# A nanobody against a TonB C-terminal domain protein

The starting design is a nanobody that lays its CDR2, CDR3 and part of its framework against a TonB C-terminal domain-containing protein from Fodinibius. The structures and binding effects described here may be credible, but all are computed and none is measured.

Target sequence: MPTRYSHIFLISFSILLLSCSTTDKTKTAPEVSRENVKVVTETKPAIIGGIDALYQQLTYPSNNSRQTSTITLEANILVNKDGTVGQVSFNKDQYSKYKEAAREAIHAVNFVPGKRNGEAVNMFITIPIQFNAQ

Starting nanobody: QVQLQESGGGLVQAGGSLRLSCAASGTDFSNIGMGWYRQAPGKQREWVAGILSDGSTYYADFVKGRFTISRDNAKNTVFLQMNSLKPEDTAVYYCNRLFSPDYLRLTPWGKGTQVTVSS

Predicted structure:
Amino acid sequence: MPTRYSHIFLISFSILLLSCSTTDKTKTAPEVSRENVKVVTETKPAIIGGIDALYQQLTYPSNNSRQTSTITLEANILVNKDGTVGQVSFNKDQYSKYKEAAREAIHAVNFVPGKRNGEAVNMFITIPIQFNAQ
Amino acid sequence: QVQLQESGGGLVQAGGSLRLSCAASGTDFSNIGMGWYRQAPGKQREWVAGILSDGSTYYADFVKGRFTISRDNAKNTVFLQMNSLKPEDTAVYYCNRLFSPDYLRLTPWGKGTQVTVSS
């Protein structure tokens, strides 16, 4: 057993531990068990071509008024395991014309589906979509 | 600093074939999905084909079996075999990541390689 000296403390860290640093210390944290934990690997759906592909499909709503501030919508998008778009919902009740434009853009882009342990699965992703002020 | 260099374009008659290459440097792309894109004069850049690190491939609908994407991870290189070329395939062709892990932009872009298909 290594003897721990608190040099009061030090330090450094030391002394224990193991590194994250600083030392608090009451006990040596036990090393996380190396028993086989079943690892679940998961990748999120993604827009092919990056966010620019979506903005290329985004049409600003026509209206008689200048938009004076940036409108940001958070779109919650179900991407099916075949890459098609399912449900689309938004974090705001307002802005119906902007939500319509965003929905059209989302349906016009291509997605890579999410995967769990190498298998494509239906999965939600949330994407912020900005309509900049004019 | 990532750099992308496309090559293999040229002038070809309709029905002909070309093989494009994309050399990537500045990072290891073996675990990164890669794609080909194209931009015709006066049009927006559009996605053509993609290949994931696990070898899965994806194609835009207009490809209709005419193009094949592949990769050589030892050479950090992505290829596009283009067969049965049509005049509407005339564009500058670019490679890049297929997507960002988040909703970020795909930057930088290379200079591309010109493909011209004469009728």

Numbering runs sequentially along each chain, not by an antibody scheme. Binder residues Y37, W47, L98, F99 and L106 gather around the target loop from A46 to G50, while binder L52 and Y58 meet target V112 and P113. Salt bridges join binder D54 to target K115 and binder R105 to target D52. Each trial changes the best nanobody so far, called the reference, and is compared with it.

## CDR3 and the salt bridges

Trial 1. Binder Y103 in CDR3 rests against target P128. What does Y103M do?

Result: Predicted binding is much weaker, and no reliable pose emerges. A flexible methionine probably cannot replace the broad face of the ring.

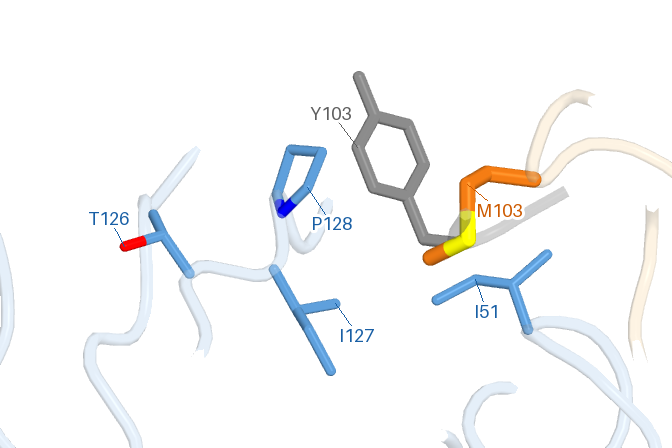
Y103M near target I51, T126, I127 and P128, with the old side chain gray, the new one orange and target residues blue. These views use one predicted model apiece and draw its polar contacts as dashes; the text goes by what most predictions agree on, which may be fewer bonds.

Trial 2. What about Y103H, which puts a different ring at the contact with target P128?

Result: It comes out far behind in the prediction, with its placement uncertain. Histidine is smaller and more polar than tyrosine, so a ring alone seems insufficient.

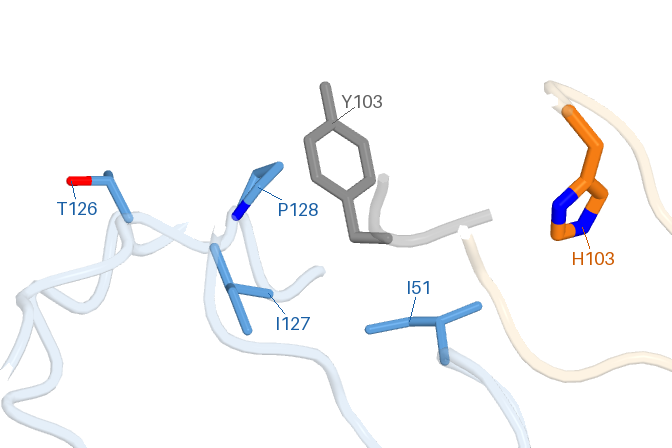
Y103H laid onto the reference pose, with target I51, T126, I127 and P128.

Trial 3. Binder L104 grazes target G50 and I51, and binder R105 pairs with target D52. How do L104D and R105S fare together?

Result: Predicted affinity decreases sharply, and the pose is unresolved. Serine cannot make the salt bridge, a plausible cause, though this trial does not separate the changes.

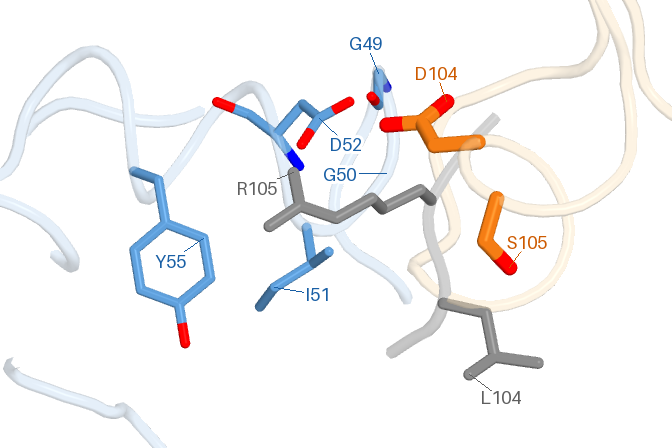
L104D and R105S laid onto the reference pose, with target G49, G50, I51, D52 and Y55.

Trial 4. Binder S100 has no lasting target contact. What if S100N accompanies R105K, which keeps a positive charge facing target D52?

Result: The pair is predicted to weaken binding greatly, leaving no dependable pose. Lysine may lack the reach and hydrogen-bonding geometry of arginine, or the asparagine may disturb the loop.

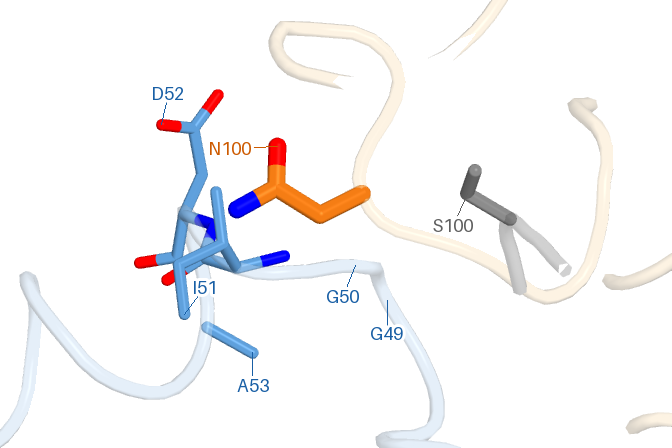
S100N laid onto the reference pose, with target G49 through A53.

Trial 5. In CDR2, binder D54 forms a salt bridge with target K115. What follows from D54Q?

Result: Predicted binding is far weaker, and the nanobody cannot be placed with confidence. Glutamine is longer and neutral, so losing the charge pair is a likely reason.

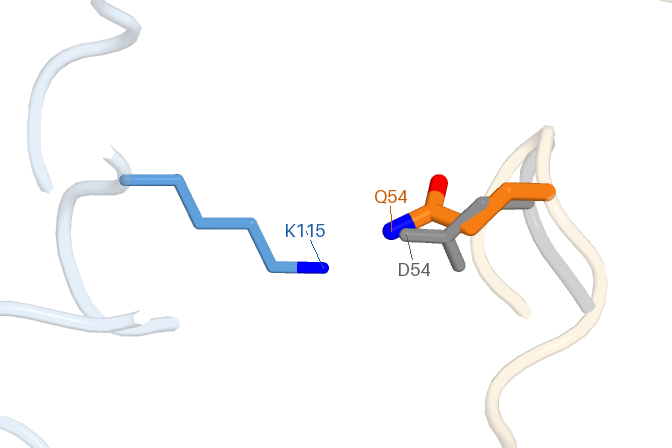
D54Q laid onto the reference pose, with target K115.

## CDR1 and the contacts around target G49 to D52

Trial 6. Binder N31 in CDR1 makes no consistent contact, while binder L104 brushes target G50 and I51. What do N31S and L104D do?

Result: This design comes out ahead in the prediction and becomes the reference, carrying both changes forward. S31 still has no regular partner, but the backbone of D104 hydrogen-bonds to that of target I51, and binder Y103 gains contact with target I47. CDR3 may be better seated, though this trial alone credits neither change.

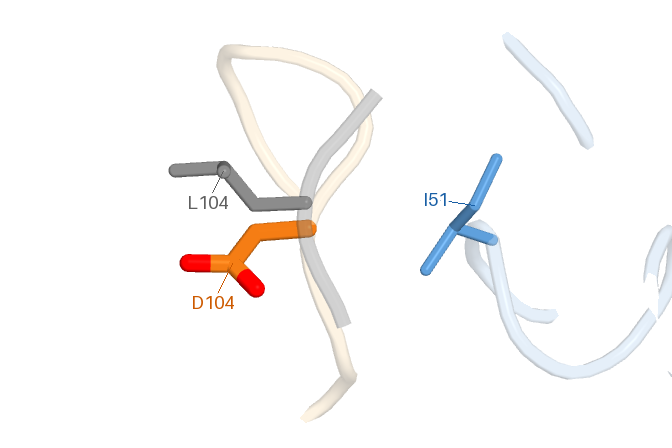
L104D beside target I51.

Trial 7. Binder L106 lies over target G49 and G50. What is the effect of L106E?

Result: Predicted affinity decreases steeply, with no trustworthy pose. Glycines offer mostly bare backbone, which leucine can cover but which probably cannot compensate a buried charge.

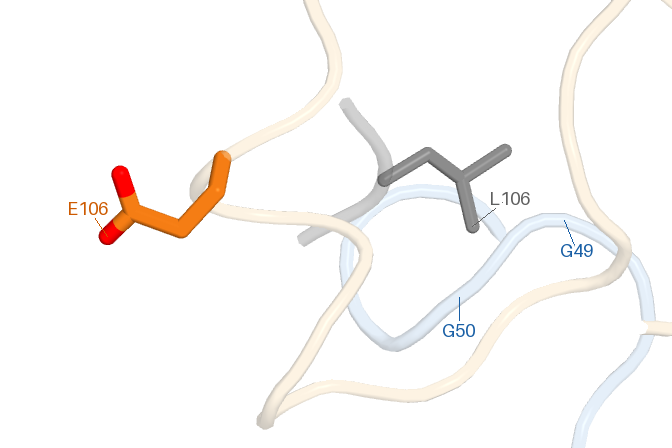
L106E laid onto the reference pose, with target G49 and G50.

Trial 8. Binder I32 in CDR1 has no persistent contact with the target. How does I32K fare?

Result: The change is predicted to strengthen binding and joins the reference. K32 makes no stable contact either, so the contacts do not explain the gain.

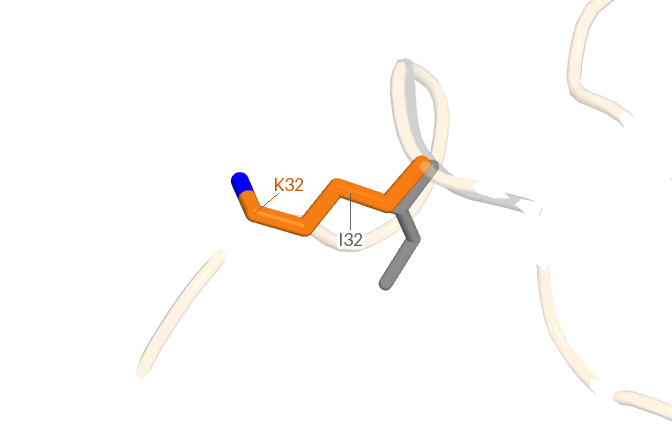
I32K, with no target residue close enough to draw.

Trial 9. Binder D54 pairs with target K115, and binder L106 covers target G49 and G50. What happens with D54S and L106K?

Result: The variant falls far behind in the prediction and has no clear pose. It removes a salt bridge and puts a charge on the glycine patch, and either could be responsible.

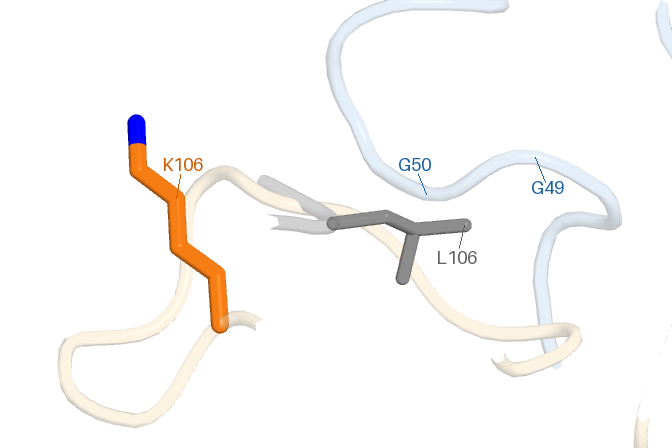
L106K laid onto the reference pose, with target G49 and G50.

Trial 10. Binder D104 shares a backbone hydrogen bond with target I51. What does D104L, a return to the starting residue, do?

Result: Predicted binding is much weaker, and the pose becomes uncertain. Because S31 and K32 remain, this isolates a contribution from D104. Leucine has the same backbone atoms, so aspartate probably acts indirectly, perhaps by favoring a loop shape that allows the bond.

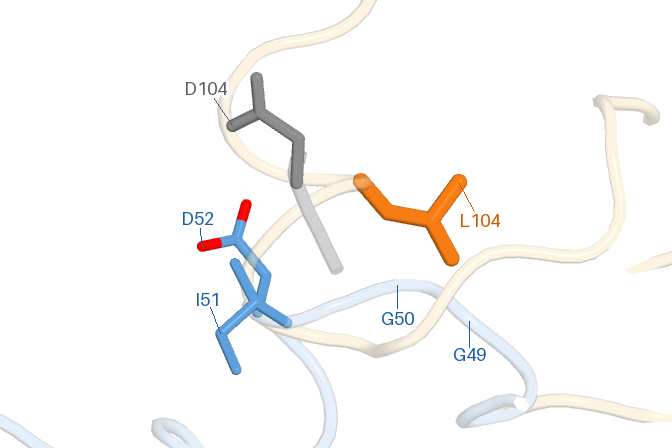
D104L laid onto the reference pose, with target G49 through D52.

Trial 11. Binder R105 lies against target D52 and forms a salt bridge with it. What does R105S do alone?

Result: Predicted affinity decreases greatly. S105 holds no contact, the nanobody shifts, and binder Y103 loses what it has in the reference: a hydrogen bond to the backbone of target P45 and packing against target I47 and I125. The arginine seems to anchor CDR3 beyond its own contact.

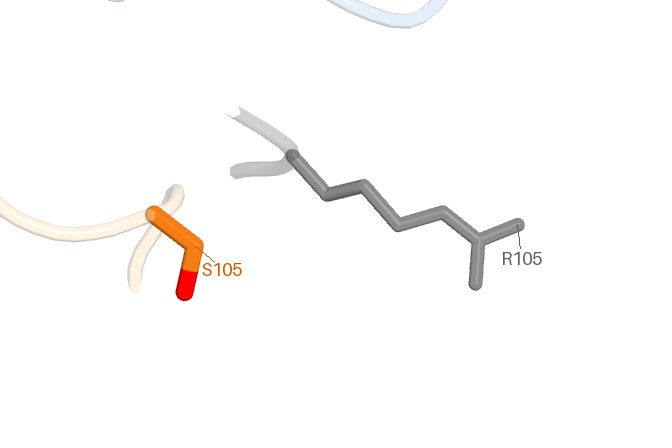
R105S with the reference laid onto the new pose, and no target residue close enough to draw.

Trial 12. Binder L106 still covers target G49 and G50. How does L106E fare with K32 now present?

Result: It again comes out far behind in the prediction, without a settled pose. The repeat supports the idea that this patch is poorly suited to a carboxylate.

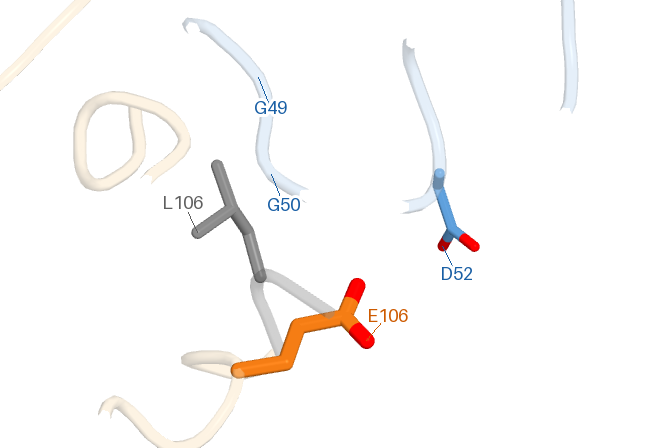
L106E laid onto the reference pose, with target G49, G50 and D52.

## CDR3 and the hydrophobic patches

Trial 13. Binder T107 follows L106 in CDR3 and has no regular target partner. What does T107G do?

Result: Predicted affinity increases, and G107 is carried forward in the reference. It makes no lasting contact itself, but binder L98 regains a contact with target V112 that has lapsed since the start. The backbone freedom of glycine may let the loop settle more closely.

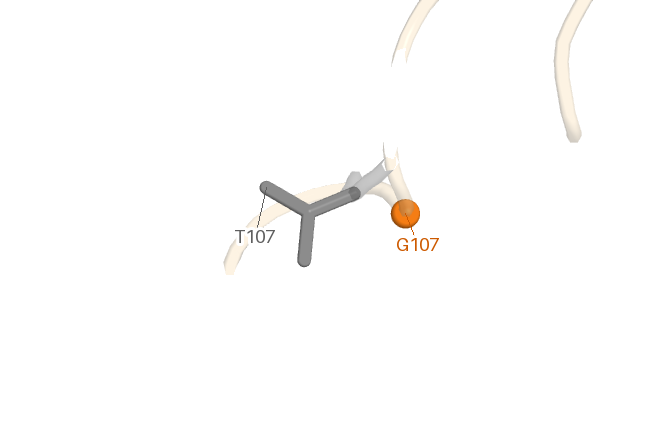
T107G, with no target residue near enough to show.

Trial 14. Binder D54 pairs with target K115, while binder L98 touches target I48 and V112 and bonds backbone to backbone with target G49. What comes of D54A with L98I?

Result: Together they are predicted to weaken binding severely, and no pose is convincing. Alanine removes the charge, and isoleucine's branch near the backbone may disturb the fit at target G49. Their shares cannot be separated.

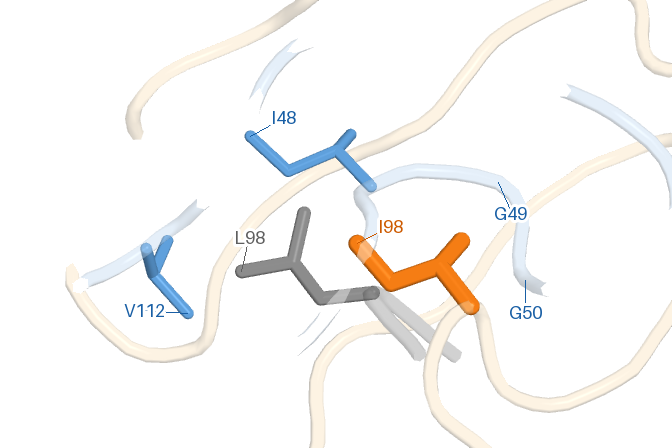
L98I with target I48, G49, G50 and V112.

Trial 15. Binder L52 rests on target V112. Binder Y103 hydrogen-bonds to the backbone of target P45 and nestles against target I47, I125 and I127. What do L52M and Y103F do?

Result: Predicted binding is weaker. M52 only skims target V112, and binder L98 loses that contact. F103 keeps target I125 and I127 but loses I47 and, lacking a hydroxyl, the bond to P45. Either the looser packing or the missing bond could account for the decline.

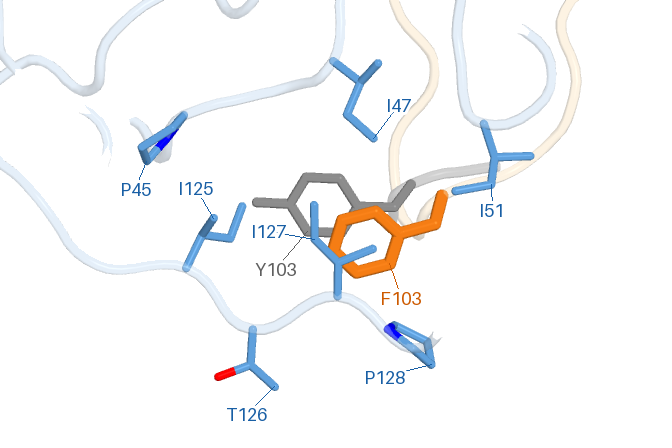
Y103F among target residues including P45, I47, I125 and I127.

Trial 16. Binder R105 still pairs with target D52. What is the effect of R105G?

Result: The variant lands far behind in the prediction, with no reliable placement. As with serine, the lost salt bridge is the likely cause, and glycine may also loosen the loop.

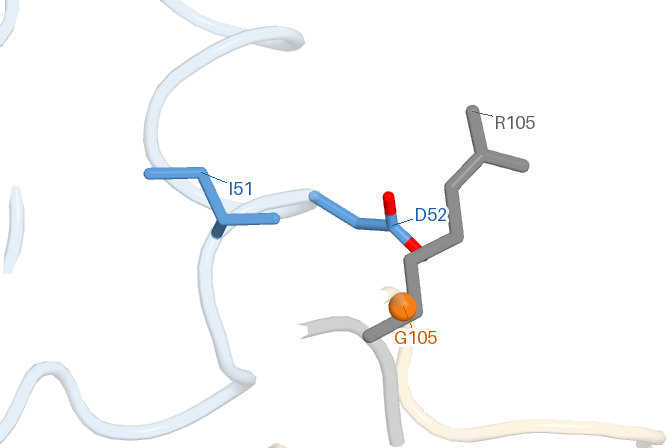
R105G with target I51 and D52.

Trial 17. Binder D104 bonds through its backbone to target I51. What about D104E, which keeps the charge and adds a methylene?

Result: Predicted affinity decreases. E104 retains the backbone bond, but binder L98 loses contact with target V112. The setback is smaller than with leucine, suggesting that an acidic residue suits this position and that the shorter one shapes the loop better.

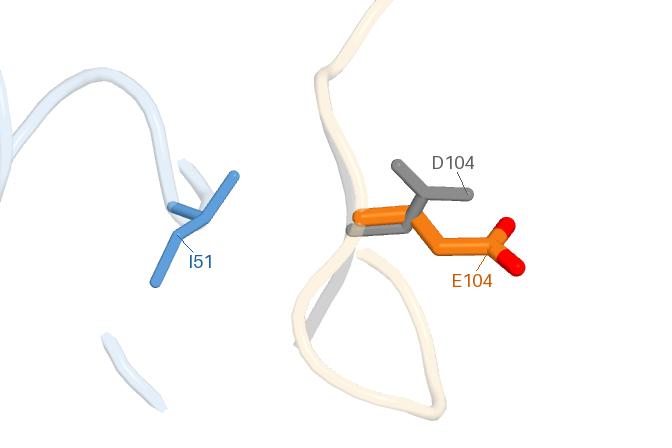
D104E beside target I51.

## The whole interface

The best design is the reference from trial 13, carrying N31S, I32K, L104D and T107G. Its predicted binding is far stronger than that of the starting design, and its interface is modelled with confidence.

Final nanobody: QVQLQESGGGLVQAGGSLRLSCAASGTDFSSKGMGWYRQAPGKQREWVAGILSDGSTYYADFVKGRFTISRDNAKNTVFLQMNSLKPEDTAVYYCNRLFSPDYDRLGPWGKGTQVTVSS

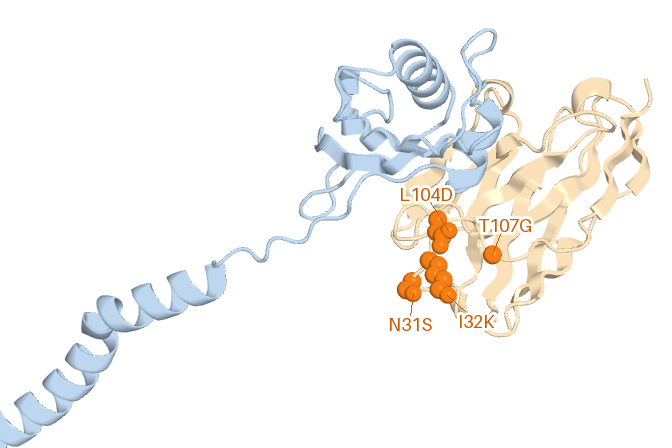
The final complex, with the target pale blue, the binder pale orange and side chains that differ from the start as orange spheres.

The predictions favor a binder that follows the target's backbone from P45 to I51 and pairs charges with target D52 and K115. On the binder, that means arginine at 105 and aspartate at 54 for the salt bridges, and leucine at 106 over the glycines. Tyrosine at 103 supplies both a ring for the target's isoleucines and a hydroxyl for its backbone, while aspartate at 104 is preferred to glutamate and strongly preferred to leucine.

Binder L52, L98 and F99 give hydrophobic cover to target V112, with Y37, W47 and Y58 adding aromatic contacts nearby, although none of these is changed in isolation. The predictions also favor K32 and G107 without any steady contact from either, while the separate value of S31 is unknown.

What the predictions disfavor is removing either salt bridge, placing a charge at binder position 106, or replacing binder Y103 with methionine or histidine.